# Shaping a nanobody against a DUF6129 protein

The target is a DUF6129 domain-containing protein from a Rhodocyclaceae bacterium. The site combines an acidic stretch of helix, strands bearing nonpolar side chains, and the neighbouring loops.

Target sequence, possibly a single domain of the protein: MIAIDLARALARRFAGAADGPSCLAAFRAEYPLLRFYGCSEDDIPPRLSPWVAVEGVAVYLVDASAHCLSLTGDPESACGLVFAIEAGD

Starting nanobody (VHH): EVQLVESGGGVVQPGGSLRLSCAASGFTFRHSYMYWYRQAAGIERELIASIFLSFLILYADSVKGRFTISRDNSENTMYLQMNSLRAEDTGLYYCVKHDNVFSPNLDDEADLHWGQGTLVTVSS

In silico complex, binder last:
Amino acid sequence: MIAIDLARALARRFAGAADGPSCLAAFRAEYPLLRFYGCSEDDIPPRLSPWVAVEGVAVYLVDASAHCLSLTGDPESACGLVFAIEAGD
Amino acid sequence: EVQLVESGGGVVQPGGSLRLSCAASGFTFRHSYMYWYRQAAGIERELIASIFLSFLILYADSVKGRFTISRDNSENTMYLQMNSLRAEDTGLYYCVKHDNVFSPNLDDEADLHWGQGTLVTVSS
Repeated sequence: MIAIDLARALARRFAGAADGPSCLAAFRAEYPLLRFYGCSEDDIPPRLSPWVAVEGVAVYLVDASAHCLSLTGDPESACGLVFAIEAGD
Repeated sequence: EVQLVESGGGVVQPGGSLRLSCAASGFTFRHSYMYWYRQAAGIERELIASIFLSFLILYADSVKGRFTISRDNSENTMYLQMNSLRAEDTGLYYCVKHDNVFSPNLDDEADLHWGQGTLVTVSS
């Protein structure tokens, strides 16, 4: 279970970070049972809505079902977050 | 219109390696969930690896550490590098695409697109 307020707080930190990979490493140290990823929003299928969006960062939930890692809308089953950076208008 | 064409299968000795390719067309490859399945004679099809984006990857325990899935979005191609092959790896290997991009359900076969398969034979 991932709290939405945590996702917002981490998204704000990611949006303000000078170095995305270092920011993700800090998240992994703080929350070792969760998975964290970053990408461009252009990598995300355009019909998907983010779970939350803060300061140009769209956040998506990751689920680890029996045989795949996938994006999900269910925070109860989610095991991680993807932070997708807006490419701009 | 979705097309998935596997290649790279063949006959190899135990301990050997093969690299399978899946050429994809008819959909936006970079946004798709892609999978490798295999089927040995008389056995149900087995999901062995999945990939979404270039970094959301899982393997079945039977192949973990020996097989590597990857994708090249500029070539619309998915790969399976198979190392340390065993007789038990013999079978028909299928490239598979799921229509959904959000919480895909692999039990809903109407949403799956299958290639024709490429045969891998590991002779013991």

Every structure and binding outcome here comes from prediction, not measurement. Numbering is sequential along each chain and follows no antibody scheme. Each variant is built on, and compared with, the best design so far, the incumbent.

## CDR3 and CDR1

Does p.Val101Tyr with p.Pro104Asn enhance binding? No, predicted binding is about the same, and the starting design stays. In CDR3, Tyr101 rests against the target's Pro45 and Leu48 as valine does, while Asn104 gives up proline's contact with target Ser70. The binder's His31 gains a contact, but its Tyr33 and Ser103 lose hydrogen bonds. The separate effects of the substitutions remain unknown.

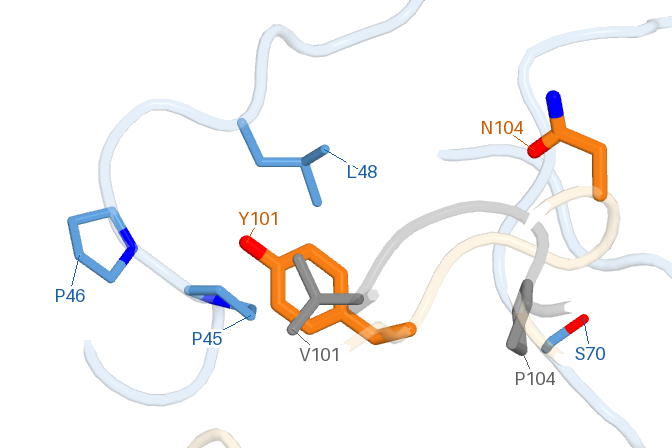
Substitutions p.Val101Tyr and p.Pro104Asn, with old side chains gray, new ones orange, and target Pro45, Pro46, Leu48 and Ser70 blue. Each close-up shows one of several predicted models, with close polar atoms joined by dashes; only those that persist from model to model count as bonds in the text.

How would you rate p.Arg30His: helps, hurts, or neutral? It hurts predicted binding and is dropped. Arg30, in CDR1, forms a salt bridge with target Asp43 and a hydrogen bond to the Asp42 backbone. The variant cannot be placed reliably; histidine, shorter and mostly uncharged, probably suits this acidic patch less well.

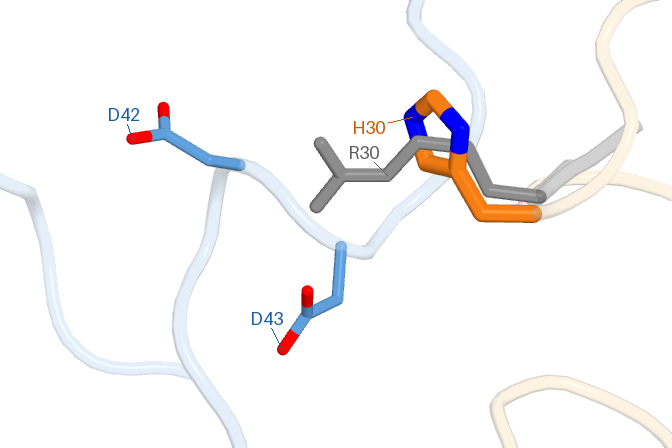
The p.Arg30His substitution beside target Asp42 and Asp43.

Is p.Ser103Ala a gain or a loss, in your view? Seemingly neither in the model, so serine stays. Alanine lacks the hydroxyl that bonds to target Leu71 and Thr72, but keeps the backbone-to-backbone hydrogen bond with Leu71, which may be the part that matters.

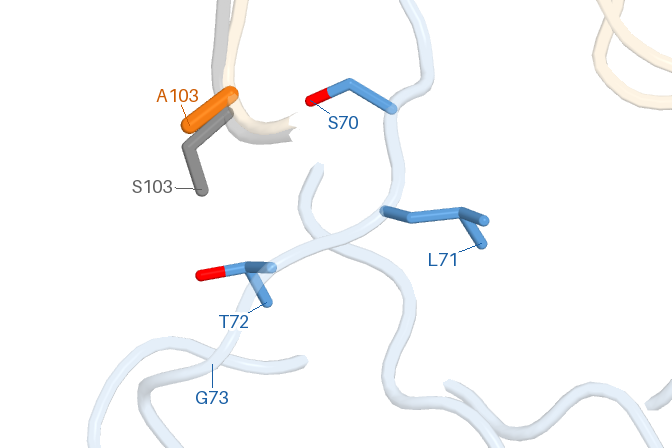
The p.Ser103Ala substitution with target Ser70 through Gly73.

Does p.Tyr33Trp improve binding? No, it reduces predicted binding and is set aside. Tyr33, in CDR1, lies against target Ser70 and hydrogen-bonds to the Leu71 backbone. Tryptophan leaves the docking uncertain, perhaps because it is bulkier and has no hydroxyl.

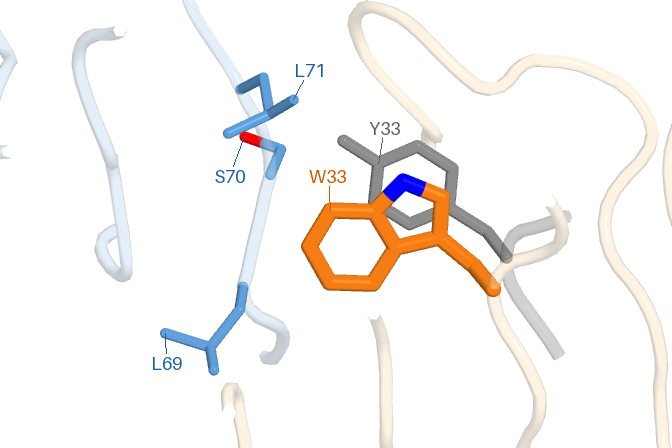
The p.Tyr33Trp substitution near target Leu69, Ser70 and Leu71.

## CDR2 and the nonpolar strands

Does p.Leu56Val help, hurt, or do neither? It is predicted to hurt, so leucine remains. Leu56 nestles against the target's Tyr37, Val62 and Leu69. No dependable complex emerges with valine, which is also nonpolar but may be too short to span this patch.

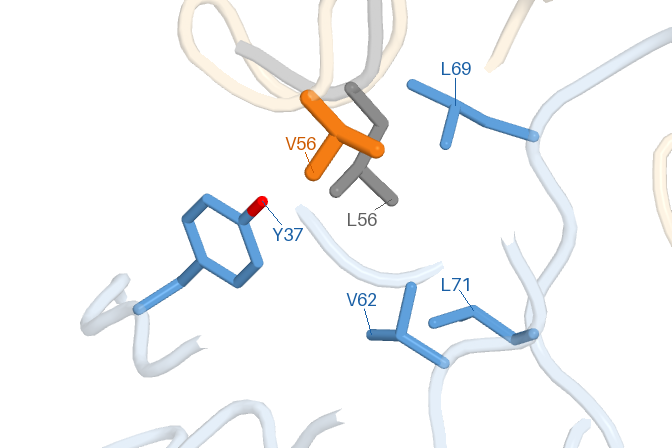
The p.Leu56Val substitution among target Tyr37, Val62, Leu69 and Leu71.

Would you call p.Phe55Asp a gain or a loss? A computed loss, and the incumbent stands. Phe55 covers target Tyr37, Cys39 and Val82, whereas the variant finds no convincing placement. Burying a charge against this nonpolar surface is likely to be costly.

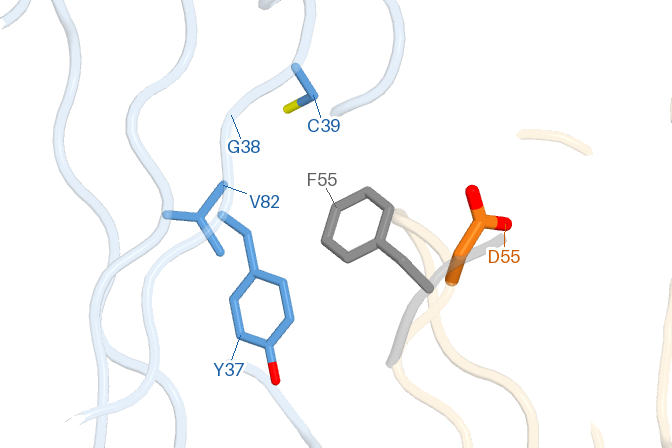
The p.Phe55Asp variant laid onto the earlier design's pose, with target Tyr37, Cys39 and Val82.

## CDR3 beside the target's Thr72 loop

Does p.Pro104Glu enhance binding? Yes, it enhances predicted binding, and this variant becomes the incumbent. Where proline touches target Ser70, glutamate lies along Thr72 and hydrogen-bonds to it and to the Gly73 backbone. Its reach and its ability to accept hydrogen bonds plausibly explain the gain. The binder's Tyr33 also moves its hydrogen bond from the backbone of target Leu71 to that of Leu69.

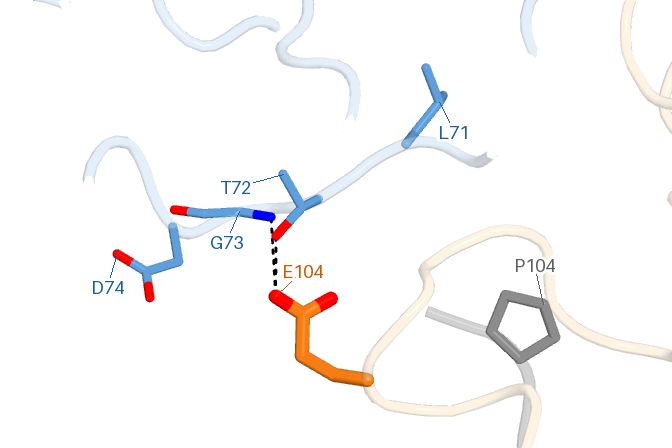
The p.Pro104Glu substitution, with the old binder laid onto the new pose, beside target Leu71 through Asp74.

With Glu104 in place, is p.Ser103Ala helpful, harmful, or neutral? Neutral by prediction, and it is not kept. Ser103 now hydrogen-bonds to target Asp63 and, through its own backbone, to Ser70. Alanine loses those bonds but still touches Asp63 and pairs with the Leu71 backbone, which appears sufficient.

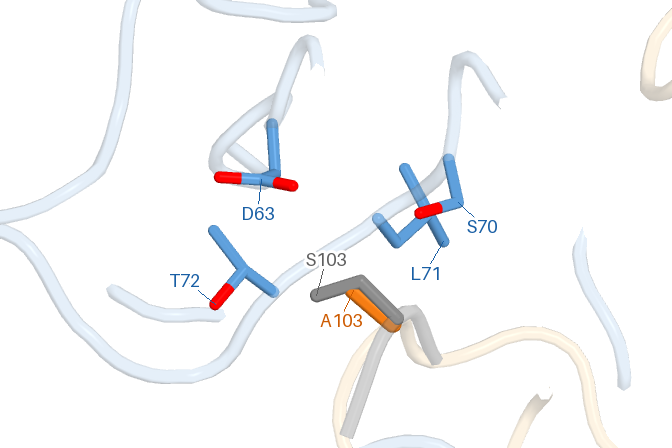
The p.Ser103Ala substitution with target Asp63, Ser70, Leu71 and Thr72.

## The nonpolar patch and the acidic helix

Is p.Phe55Val a gain or a loss? Seemingly a wash in the model, so phenylalanine stays. Valine keeps contact with target Tyr37 but falls short of Cys39 and Val82. The binder's Leu53 and Leu56 now reach Val82, possibly compensating for the missing ring.

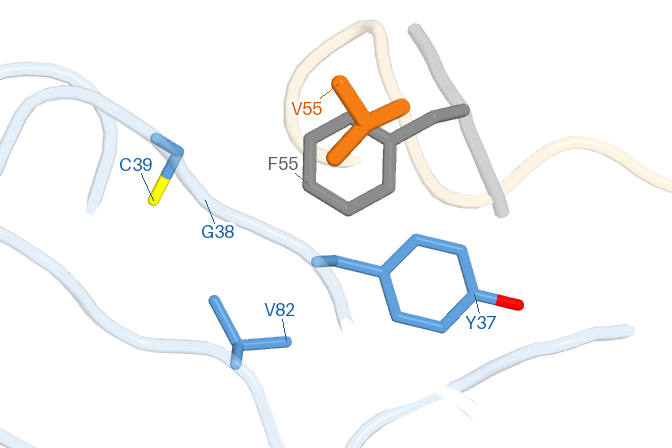
The p.Phe55Val substitution facing target Tyr37, Cys39 and Val82.

Does p.Arg30Tyr strengthen binding? No, predicted binding falls sharply, and arginine is retained. In this incumbent Arg30 merely leans on target Asp42, so its contacts alone do not explain a loss this large. The variant has no trustworthy placement; as with histidine, losing the positive charge beside the acidic helix may be responsible.

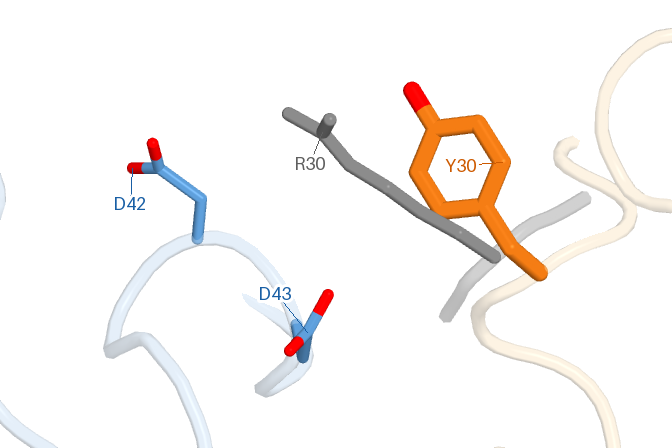
The p.Arg30Tyr substitution beside target Asp42 and Asp43.

## Around the target's Leu48, Cys68 and Leu71

What about p.Val101Pro: helps, hurts, or neutral? It hurts modelled binding and is discarded. Proline keeps valine's backbone hydrogen bond with target Leu71 but touches Leu48 instead of Pro45, and the binder's Leu58 loses contact with target Leu69. The rigid ring may alter how the binder sits.

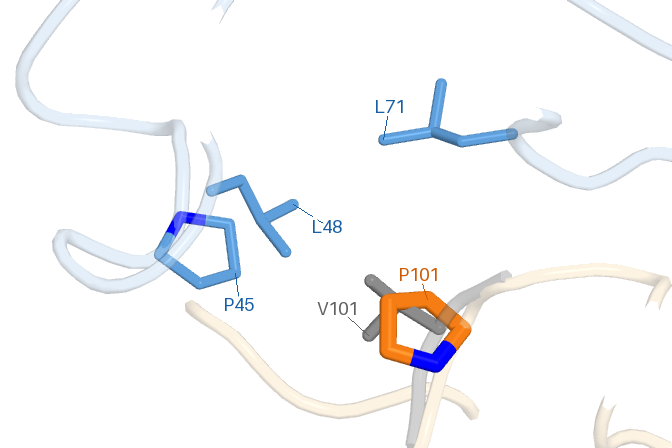
The p.Val101Pro substitution among target Pro45, Leu48 and Leu71.

Would you expect a gain or a loss from p.Ser103Gly? Neither is predicted, and the incumbent holds. Glycine gives up serine's contacts with target Asp63 while its backbone still bonds to Ser70 and Leu71. Again the main chain seems to do the work.

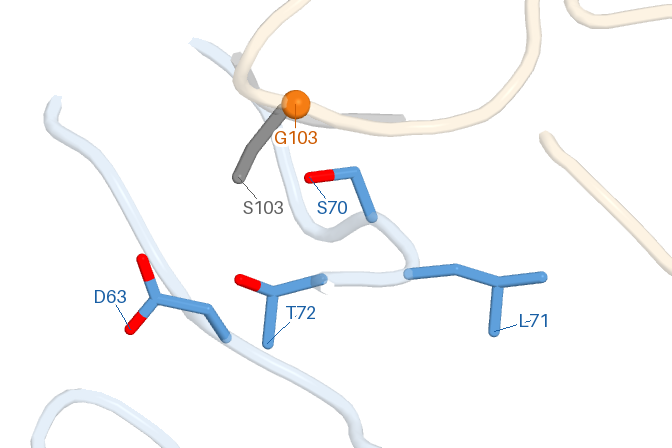
The p.Ser103Gly substitution with target Asp63, Ser70, Leu71 and Thr72.

Does p.Phe102Gln enhance binding? Yes, predicted binding improves, and Gln102 is carried forward. Phenylalanine spreads over target Leu48, Leu71, Thr72 and Gly73; glutamine touches only the leucines. Meanwhile the backbone of the binder's Asp99 gains a hydrogen bond to target Arg47. A flexible polar side chain may let CDR3 settle better, though the contacts do not establish why.

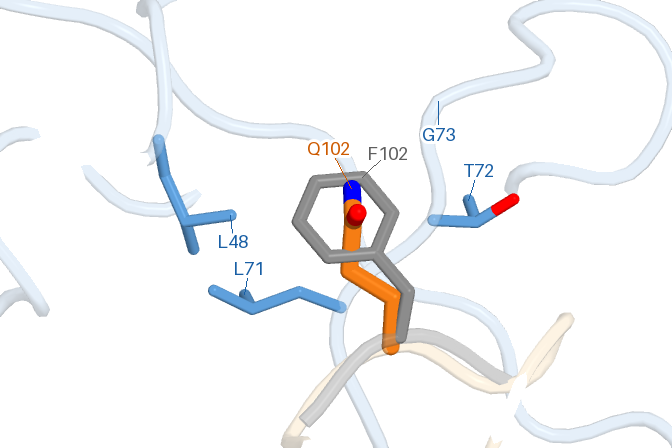
The p.Phe102Gln substitution near target Leu48, Leu71, Thr72 and Gly73.

How would you rate p.Leu58Ile together with p.Asp99Ile? The pair hurts predicted binding badly and is rejected. In CDR2, Ile58 meets target Cys68 and Leu69 just as leucine does, while Ile99 loses the bond to Arg47. The binder's Tyr33 also lets go of target Leu69, and new contacts elsewhere, including Arg30's salt bridge to target Asp43, apparently do not compensate. Either substitution, or both, could be to blame.

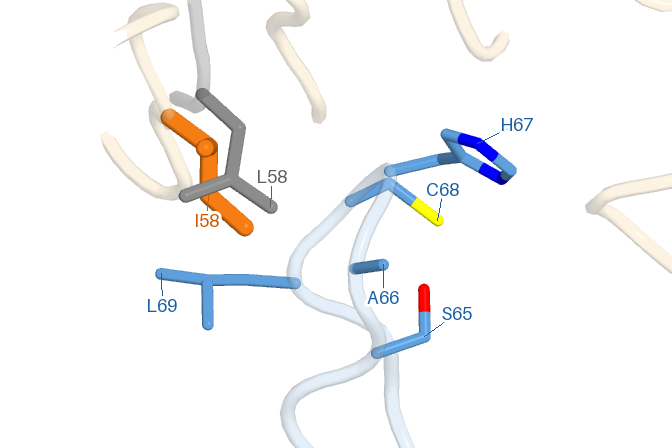
The p.Leu58Ile substitution beside target Ser65 through Leu69.

Next to Gln102, is p.Ser103Ala a gain or a loss? A computed wash, leaving the incumbent unchanged. Alanine loses serine's hydrogen bond to target Asp63 but still touches that residue, and its backbone bonds to Ser70 and Leu71 survive.

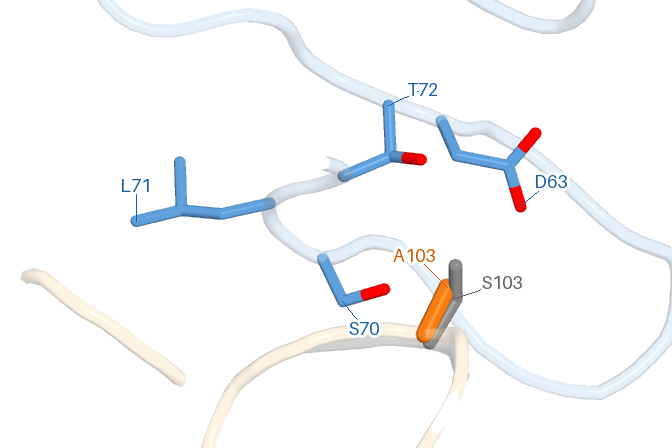
The p.Ser103Ala substitution near target Asp63, Ser70, Leu71 and Thr72.

Does p.Val101Tyr on its own enhance binding? No, it reduces predicted binding, so valine stays. Tyrosine keeps target Pro45 and adds contacts with Leu48 and Ser70. However, the binder's His31 loses its hold on target Ile44, and its Asp99 loses the bond to target Arg47. The larger ring may gain locally while unsettling its neighbours, a cost not apparent when paired with p.Pro104Asn in the starting design.

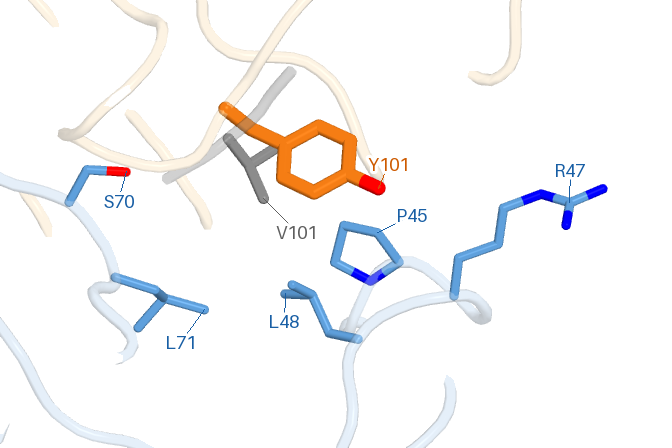
The p.Val101Tyr substitution among target Pro45, Arg47, Leu48, Ser70 and Leu71.

## Across the CDR loops

Does p.Phe55Trp help, hurt, or make no difference? It is predicted to hurt greatly and is dropped. Phenylalanine fits against target Tyr37, Cys39 and Val82, but with tryptophan the complex cannot be modelled with confidence. Since valine is tolerated and aspartate is not, this spot seems to want a nonpolar group of limited size.

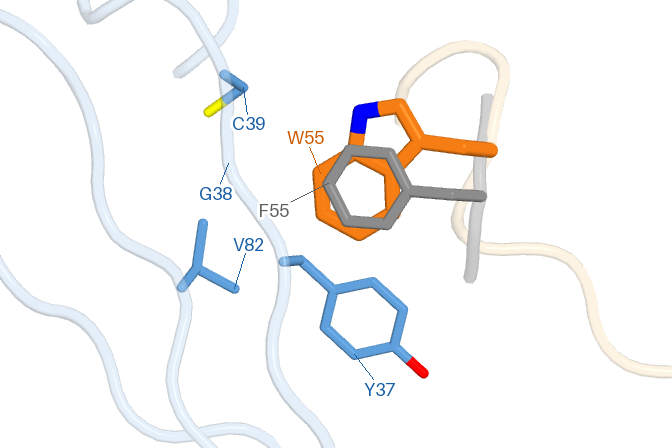
The p.Phe55Trp substitution facing target Tyr37, Cys39 and Val82.

Is p.Phe55Val combined with p.Ser103Ala a gain or a loss, in your view? A predicted gain, and both enter the incumbent. Val55 keeps only target Tyr37, while the binder's Leu53 takes up target Val82. Ala103 keeps only its backbone pairing with target Leu71, while the backbone of the binder's Val101 takes over bonding to target Ser70. Each substitution is neutral when tried alone, so neither earns sole credit; together, the smaller side chains may let the loops seat better.

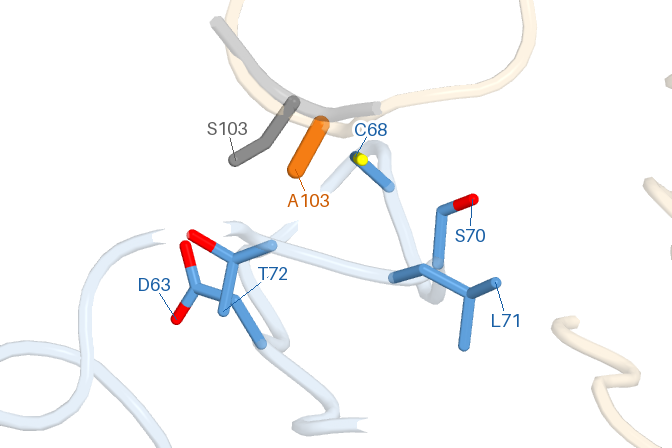
The p.Ser103Ala substitution with target Asp63, Cys68, Ser70, Leu71 and Thr72.

Does p.His31Leu with p.Ala103His enhance binding? No, it greatly reduces predicted binding, and neither is kept. His31 hydrogen-bonds to the backbone of target Asp42 and lies along Asp43 through Pro46, while Ala103 pairs with target Leu71. The variant has no reliable docking. Leucine cannot make histidine's side-chain bond, and His103 may crowd the backbone pairing, but these effects cannot be separated.

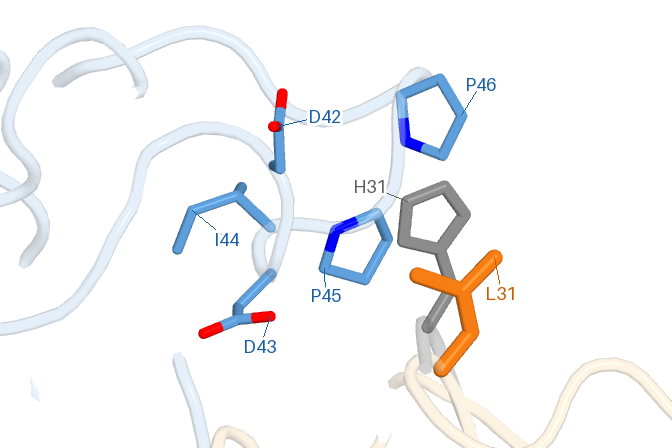
The p.His31Leu substitution along target Asp42 through Pro46.

## The whole interface

The best design overall carries p.Phe55Val, p.Phe102Gln, p.Ser103Ala and p.Pro104Glu. Its predicted binding is far better than that of the start, and its interface is modelled with confidence.

Its sequence: EVQLVESGGGVVQPGGSLRLSCAASGFTFRHSYMYWYRQAAGIERELIASIFLSVLILYADSVKGRFTISRDNSENTMYLQMNSLRAEDTGLYYCVKHDNVQAENLDDEADLHWGQGTLVTVSS

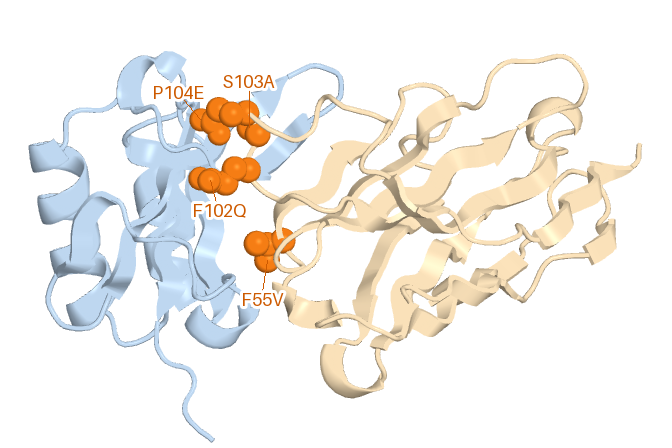
The final complex, with the target pale blue, the binder pale orange, and side chains that differ from the start as orange spheres.

What, then, does this target want? In CDR1, the predictions favor positively charged Arg30 at the acidic helix, hydrogen-bonding His31 alongside it, and Tyr33 reaching the backbone of target Leu69. In CDR2, they favor a nonpolar surface of Phe52, Leu53, Val55, Leu56 and Leu58, with leucine's reach at 56 and moderate size at 55.

In CDR3, they favor compact Val101 against target Pro45, glutamine at 102, a small residue at 103 that preserves backbone pairing with target Leu71, and Glu104 bonding to target Thr72 and Gly73.

They disfavor histidine or tyrosine at binder position 30, tryptophan at 33 or 55, aspartate at 55, valine at 56, and proline or tyrosine alone at 101. More contacts at a single residue need not mean better predicted binding, so judge each side chain by what happens across the whole interface.